# Editing a minibinder against a plasmid mobilization protein

The target is a plasmid mobilization protein from Bilophila wadsworthia.

Target sequence: METPRRKLQPIKVYCSVEERRLIERQAETAGVSASEYLRSVGLNFPVKSRVDQQAVKEMLKTRADMARAGGLLKIILKNDERLIGYTGEQIKKKTVEMLGEIEVNMSKLTYICEQILRNSI

Starting binder: MSKKEKEKKKLILKEFALEQMEFVEEVKDFVEEVVEKLREEGDGDIFTKEKIEELKKDRKEYKKKVKEYKKEVKKERKKL

Predicted complex (target, then binder):
Amino acid sequence: METPRRKLQPIKVYCSVEERRLIERQAETAGVSASEYLRSVGLNFPVKSRVDQQAVKEMLKTRADMARAGGLLKIILKNDERLIGYTGEQIKKKTVEMLGEIEVNMSKLTYICEQILRNSI
Amino acid sequence: MSKKEKEKKKLILKEFALEQMEFVEEVKDFVEEVVEKLREEGDGDIFTKEKIEELKKDRKEYKKKVKEYKKEVKKERKKL
Repeated sequence: METPRRKLQPIKVYCSVEERRLIERQAETAGVSASEYLRSVGLNFPVKSRVDQQAVKEMLKTRADMARAGGLLKIILKNDERLIGYTGEQIKKKTVEMLGEIEVNMSKLTYICEQILRNSI
Repeated sequence: MSKKEKEKKKLILKEFALEQMEFVEEVKDFVEEVVEKLREEGDGDIFTKEKIEELKKDRKEYKKKVKEYKKEVKKERKKL
């Protein structure tokens, strides 16, 4: 036995005249009532928090730092003839490993940022 | 999702960001180590002296940024 929604306490949404008009037009375009439109959007499109946007901003800065650091590592790798002996070989190996890790981490950062911006996580 | 679950999710995202920042710090440390080794050998610098000093300053500033961000993450974890 399900109580009809109109018999339950509603949520009040205070709007300017312009905001009300825009919401009503969007609901009309979707072929639903304003109440149904607002409920659907509220349930299916959560508002992005400023904290999530701050995390995205920081991750994008970190991705840019990785790209810049990768450029420096590539310069080192191109000049490997200046790395003499056993320690030079070890530096070259670590440089290649770090470049691979940078590529993986930049891809992870891009993917996670895209998911946050699409409200998928 | 409860408010507590949302705060846990946000903390996880911040911890991931911190982990990535710490990796960048490790890369900057390595680059400086290599540049110093090449300068000691005196066999043609890959970077100018001005660029090397810029890299050192950038690394120090980045370490400060990571340290401050890590403090913020730890503070938020204690609130949960």

Every structure and binding effect here is a model prediction, and experiments might show otherwise.

## Mutant 1

The binder's first helix takes three edits: lysine 9 to valine, phenylalanine 23 to methionine and glutamate 26 to valine. On the target, Lys9 holds Ile121, Phe23 meets Met66, Glu101 and Ile102, and Glu26 touches Met98.

Predicted affinity is about level, so the starting design stays. The valines contribute little contact, but Met23 keeps most of the old ring's neighbors, and a new hydrogen bond from binder Gln20 to target Asn105 may compensate.

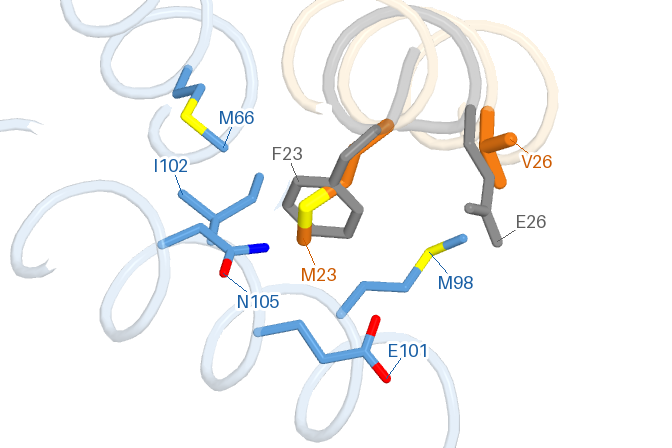
Phenylalanine 23 to methionine and glutamate 26 to valine near target Met98 and Ile102, with old side chains gray, new ones orange and target residues blue. In every panel, a dashed line is a polar contact in that particular model; the text follows the consensus of the predictions, so the two can differ.

## Mutant 2

Next come methionine 21 to arginine, phenylalanine 23 to tyrosine and phenylalanine 30 to proline. Met21 touches target Thr62, Phe23 covers Met66, and Phe30 nestles among residues including Leu73, Ile91 and Met98.

Computed binding goes down sharply. The binder shifts, and although Arg21 pairs with target Glu114, Pro30 hardly makes contact. Proline probably disrupts the helix as well.

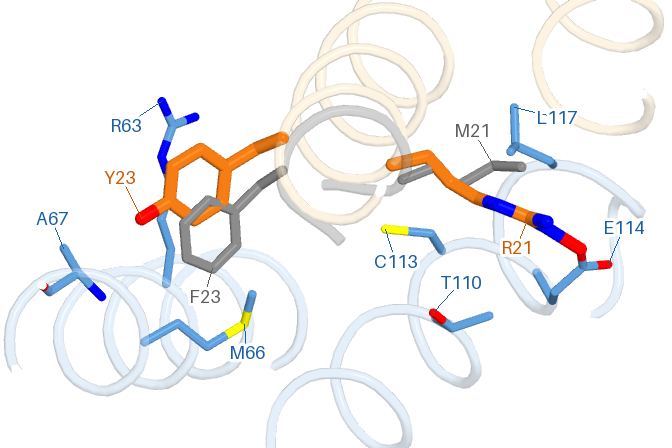
Phenylalanine 23 to tyrosine and methionine 21 to arginine near target Arg63, Met66 and Glu114.

## Mutant 3

The edits are valine 31 to asparagine, lysine 37 to aspartate and leucine 38 to phenylalanine. Their target partners are, respectively, Leu72 and Leu73, Thr87, and Arg82 and Leu83.

This mutant scores below the start. Phe38 keeps its neighbors, while Asp37 makes only faint contact. Asn31 still faces both leucines, likely a poor setting for a polar amide.

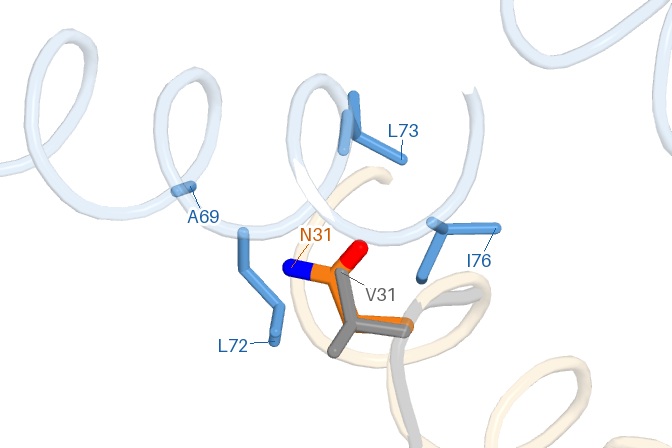
Valine 31 to asparagine beside target Leu72 and Leu73.

## Mutant 4

This mutant combines lysine 10 to arginine, phenylalanine 30 to histidine and, in the loop, aspartate 45 to leucine. Lys10 rests on target Val51, Phe30 occupies the patch around Leu73, and Asp45 grazes Arg82.

Predicted affinity rises, and all three edits carry forward. The binder settles into a different pose, which changes many of its partners. Arg10 hydrogen-bonds to the backbone of target Ile116 and Ile121, while His30 and Leu45 have no lasting contact. Arginine's several hydrogen-bond donors may anchor this pose, though no edit is tested alone.

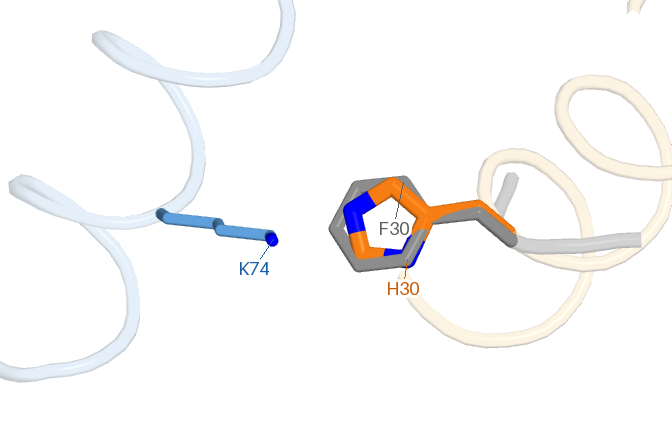
Phenylalanine 30 to histidine near target Lys74, with the old binder overlaid on the new pose.

## Mutant 5

The first helix now gets leucine 13 to proline, lysine 14 to leucine and alanine 17 to lysine. On the target, Leu13 touches Asp52 and Ile116, Lys14 meets Leu117 and hydrogen-bonds to Asn119, and Ala17 fits against Cys113 and Ile116.

The mutant is inferior by the score. Lys17 finds target Glu58 in a shifted pose, but Pro13 and Leu14 offer almost nothing. A kinked helix and a crowded alanine site are plausible causes.

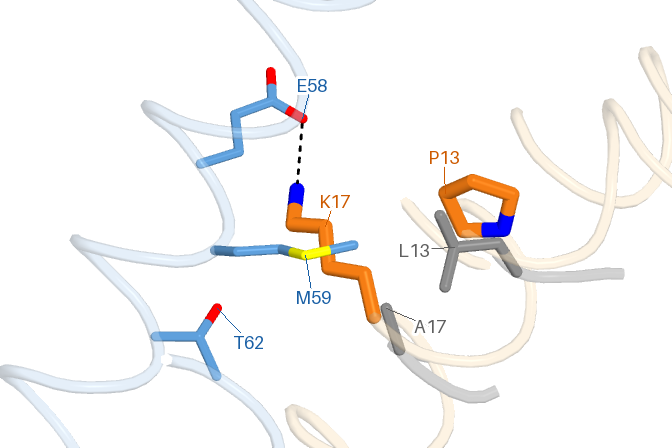
Alanine 17 to lysine and leucine 13 to proline near target Glu58 and Met59.

## Mutant 6

Here the edits are lysine 14 to arginine, valine 24 to leucine and lysine 28 to valine. Lys14 bonds to target Asn119, Val24 lies on Met106 and Leu109, and Lys28 also touches Met106.

It scores far below the best design so far. No reliable pose emerges, so contacts cannot explain why. Leucine may simply be too large at position 24.

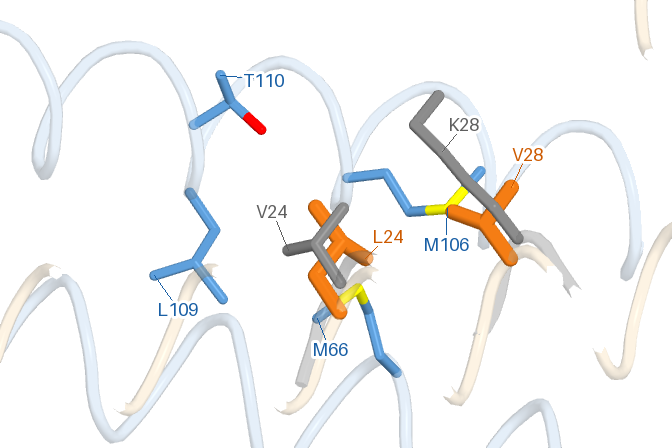
Valine 24 to leucine and lysine 28 to valine, overlaid on the earlier pose near target Met106 and Leu109.

## Mutant 7

Alanine 17 to aspartate comes with phenylalanine 23 to leucine and lysine 28 to histidine. Ala17 faces target Cys113 and Ile116, Phe23 covers Arg63 and Met66, and Lys28 leans on Met106.

Predicted affinity falls steeply, again without a trustworthy pose. One suspect is aspartate's charge in a snug, nonpolar site.

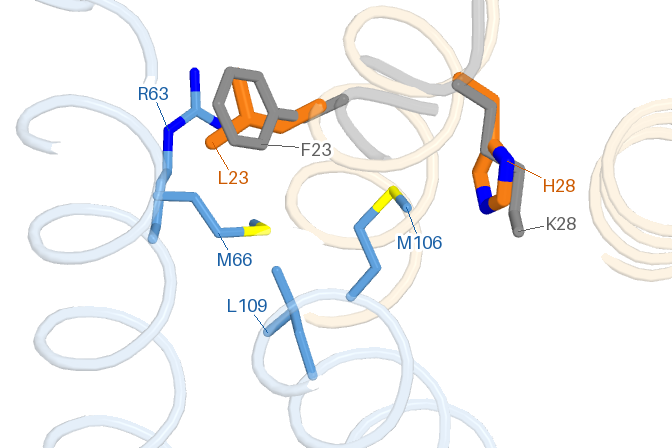
Phenylalanine 23 to leucine and lysine 28 to histidine, overlaid on the earlier pose near target Arg63, Met66 and Met106.

## Mutant 8

This set is phenylalanine 16 to isoleucine, valine 34 to methionine and aspartate 43 to glycine. Phe16 covers target Met59 and Leu60, Val34 touches Leu73 and Leu77, and Asp43 has no steady partner.

Computed binding goes down. The binder moves, Met34 keeps only Leu73, and Ile16 merely brushes the target, suggesting that it lacks the ring's reach.

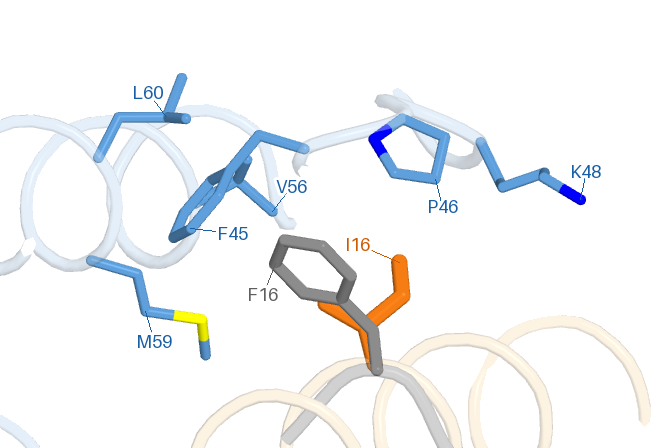
Phenylalanine 16 to isoleucine near target Met59 and Leu60.

## Mutant 9

Edits span both helices: lysine 9 to tyrosine, leucine 13 to methionine and tyrosine 69 to aspartate. Lys9 touches target Lys48, Leu13 meets Asp52 and Ile116, and Tyr69 lies on Leu117 while hydrogen-bonding to Glu114 and Arg118.

The result scores below the best design so far. Met13 still makes hydrophobic contacts in a shifted pose, but Tyr9 barely reaches and Asp69 disengages. A short acid probably cannot replace the ring and may be repelled by Glu114.

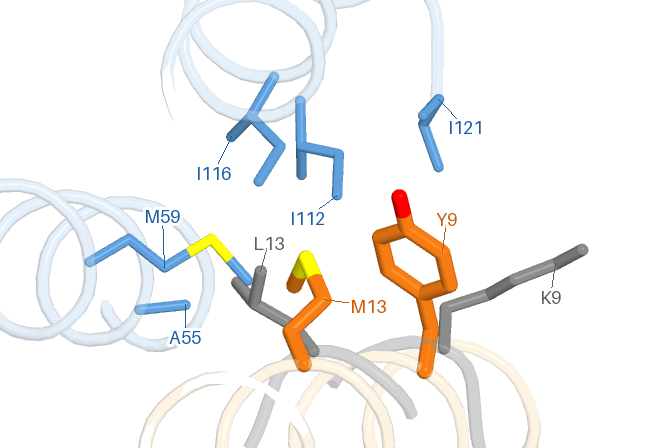
Leucine 13 to methionine and lysine 9 to tyrosine near target Met59 and Ile116.

## Mutant 10

The edits are glutamine 20 to glutamate, lysine 37 to valine and tyrosine 69 to tryptophan. Gln20 hydrogen-bonds to target Arg63 and touches Leu109 and Cys113, Lys37 skims Leu77, and Tyr69 bonds to Glu114 and Arg118.

Predicted affinity falls. The pose shifts, with Glu20 forming a salt bridge to Arg63, Val37 resting on Leu77 and Trp69 losing tyrosine's hydrogen bonds. Partly burying a charge may cost more than the bridge returns.

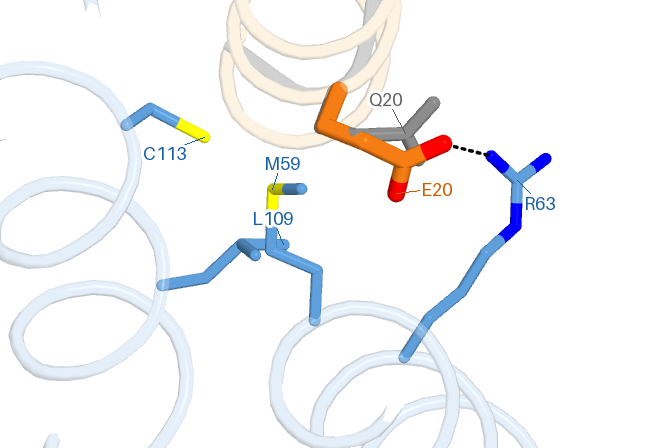
Glutamine 20 to glutamate near target Arg63, Leu109 and Cys113.

## Mutant 11

Now come lysine 9 to phenylalanine, valine 31 to leucine and isoleucine 46 to valine. Lys9 touches target Lys48, Val31 grazes Leu99 and Ile102, and the loop's Ile46 meets Val96.

By the score, this mutant is inferior. None of the replacements holds a steady contact, so small packing losses may add up.

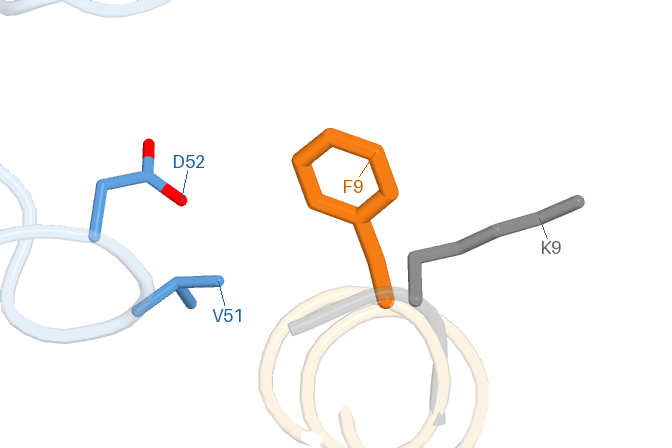
Lysine 9 to phenylalanine near target Val51 and Asp52.

## Mutant 12

Phenylalanine 16 to methionine joins glutamate 19 to glycine and phenylalanine 47 to leucine. Phe16 lies on target Met59 and Leu60, Glu19 has no regular partner, and Phe47 touches Leu99.

Computed binding goes down a long way. The binder shifts, leaving Met16 with glancing contacts and Leu47 on target Leu72. Two rings are gone, and glycine likely loosens the helix.

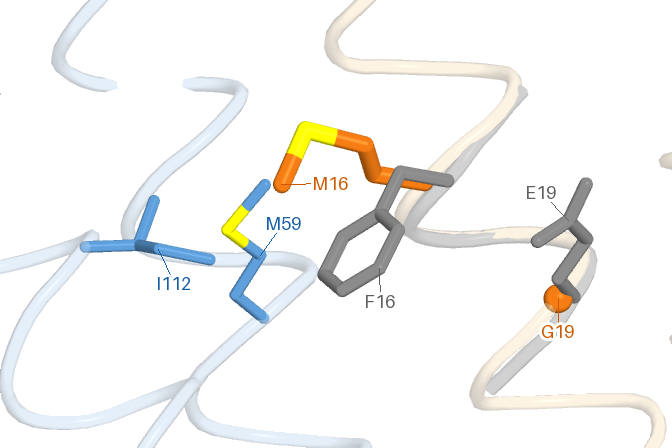
Phenylalanine 16 to methionine and glutamate 19 to glycine near target Met59 and Ile112.

## Mutant 13

This mutant has phenylalanine 23 to lysine, lysine 28 to glutamate and isoleucine 46 to tyrosine. The old residues touch, respectively, target Arg63 and Met66, Met106, and Val96.

It is far inferior by the score. Glu28 keeps Met106 and Tyr46 hydrogen-bonds to target Glu89. Lys23, however, puts a positive charge beside Arg63, probably swapping useful packing for repulsion.

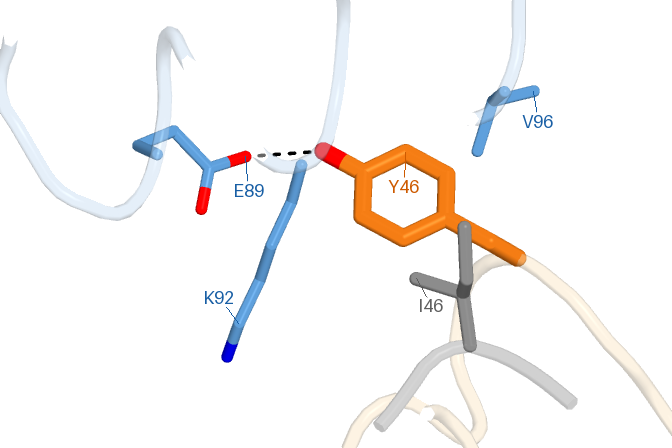
Isoleucine 46 to tyrosine near target Glu89, Lys92 and Val96.

## Mutant 14

The edits are arginine 10 to lysine, leucine 13 to alanine and glutamine 20 to alanine. Arg10 bonds to the target backbone at Ile116 and Ile121, Leu13 touches Asp52 and Ile116, and Gln20 bonds to Arg63.

Predicted affinity falls heavily. Lys10 and Ala13 hardly reach the target, and Ala20 retains only Leu109. The loss likely reflects missing hydrogen bonds and thinner packing together.

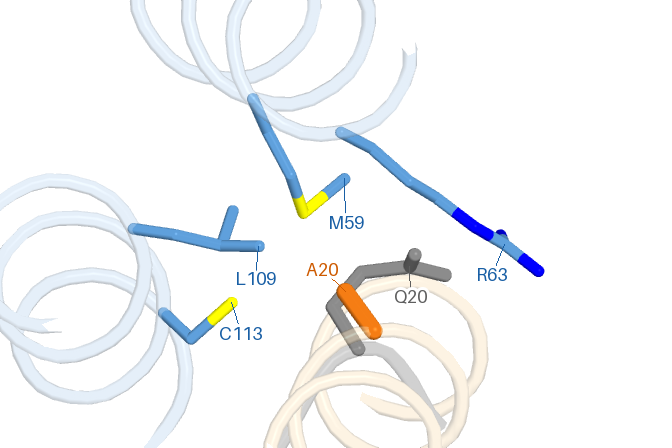
Glutamine 20 to alanine near target Arg63 and Leu109.

## Mutant 15

Valine 27 to asparagine accompanies histidine 30 to phenylalanine and arginine 39 to tyrosine. Val27 touches target Met106, while His30 and Arg39 have no steady partners.

This mutant scores above the best design so far and replaces it, with all three edits kept. In an adjusted pose, Phe30 lies against target Leu73, Lys74 and Leu77, Asn27 touches both Met66 and Met106, and binder Val34 gains Leu99. Tyr39 makes no lasting contact. The restored ring plausibly helps by covering hydrophobic surface, though its effect is not isolated.

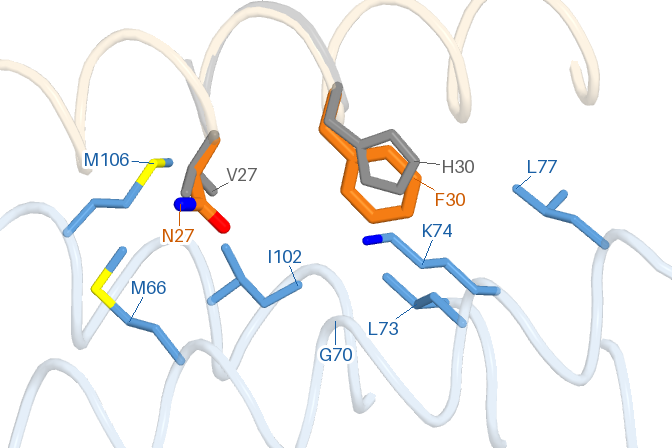
Histidine 30 to phenylalanine and valine 27 to asparagine near target Met66, Leu73, Leu77 and Met106.

## Mutant 16

Next are lysine 14 to isoleucine, lysine 37 to glutamine and tyrosine 69 to lysine. Lys14 bonds to target Asn119, Lys37 grazes Leu77, and Tyr69 bonds to Glu114 and Arg118.

Computed binding goes down drastically, and no dependable pose is found. Lys14 and Tyr69 both rest on target Leu117, so replacing them together may release that end of the interface.

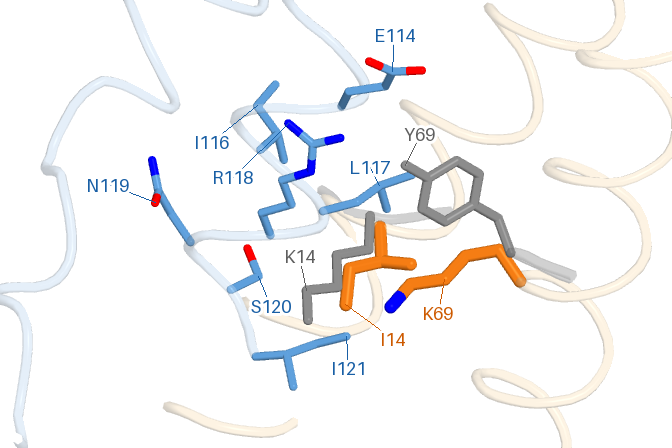
Lysine 14 to isoleucine and tyrosine 69 to lysine near target Glu114, Leu117 and Asn119.

## Mutant 17

The edits are arginine 10 to proline, valine 34 to phenylalanine and tyrosine 69 to phenylalanine. Arg10 now pairs with target Asp52 besides bonding to the backbone, Val34 touches Leu77 and Leu99, and Tyr69 bonds to Glu114 and Arg118.

Predicted affinity is essentially unchanged, and the edits are not kept. Pro10 barely makes contact, but binder Lys9 takes over the Asp52 salt bridge. Phe34 adds target Leu73 and Thr95, and Phe69 keeps its packing without hydrogen bonds. These gains may balance the losses.

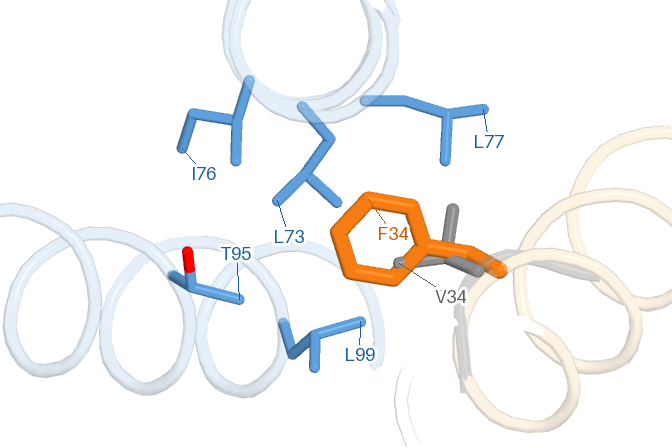
Valine 34 to phenylalanine near target Leu73, Leu77, Thr95 and Leu99.

## Mutant 18

Arginine 10 to lysine comes with phenylalanine 16 to isoleucine and lysine 65 to glutamate. Arg10 holds target Asp52 and the backbone of Ile116 and Ile121, Phe16 covers Met59 and Leu60, and Lys65 forms a salt bridge with Glu114.

The mutant scores far below the best design so far. The pose shifts, Lys10 and Glu65 disengage, and Ile16 keeps only Met59. Binder Tyr69 also loses its bond to Glu114, an acid that Glu65 probably repels.

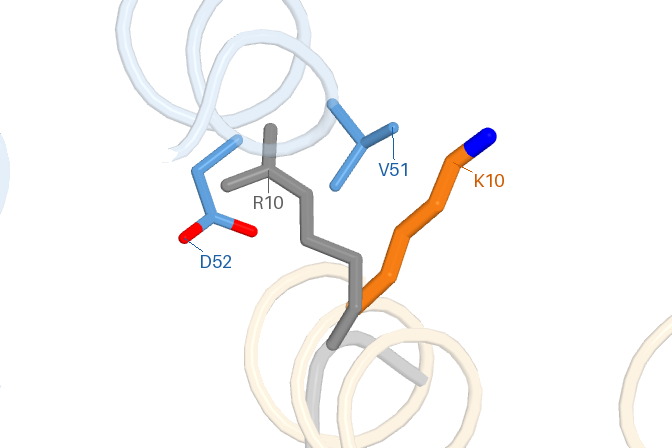
Arginine 10 to lysine near target Val51 and Asp52.

## What this target wants

Mutant 15 is the overall best, scoring far above the start with a confidently predicted interface. It differs from the start at Arg10, Asn27, Tyr39 and Leu45.

Final binder: MSKKEKEKKRLILKEFALEQMEFVEENKDFVEEVVEKLYEEGDGLIFTKEKIEELKKDRKEYKKKVKEYKKEVKKERKKL

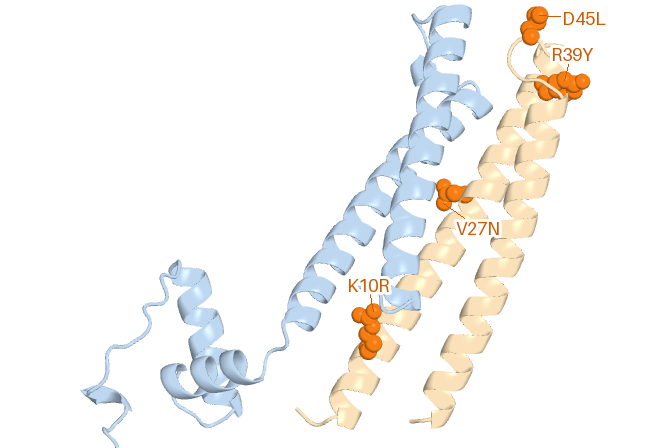
The final complex, with the target pale blue, the binder pale orange and side chains that differ from the start as orange spheres.

Because edits always come in groups, each position's role is an inference. The predictions favor a hydrophobic stripe along the binder's first helix: Leu13 on target Ile116, Phe16 on Met59 and Leu60, Phe23 on Arg63 and Met66, and Phe30 on Leu73 and Leu77. Compact Ala17 and Val24 fill the gaps, while position 34 seems to accept valine or phenylalanine. The loop's Phe47 adds contact with target Leu99.

They also favor well-placed polar partners. Binder Arg10 engages target Asp52 and exposed backbone, though neighboring Lys9 can apparently stand in for some of that. Lys14 bonds to target Asn119 and neutral Gln20 to Arg63. On the second helix, Tyr62 bonds to target Thr110, Lys65 pairs with Glu114, and position 69 does best with tyrosine or phenylalanine against Leu117.

The predictions argue against charges at binder position 17, a positive charge facing target Arg63, acids facing Glu114, non-aromatic replacements for Phe16, and proline or glycine in the middle of the binding helix.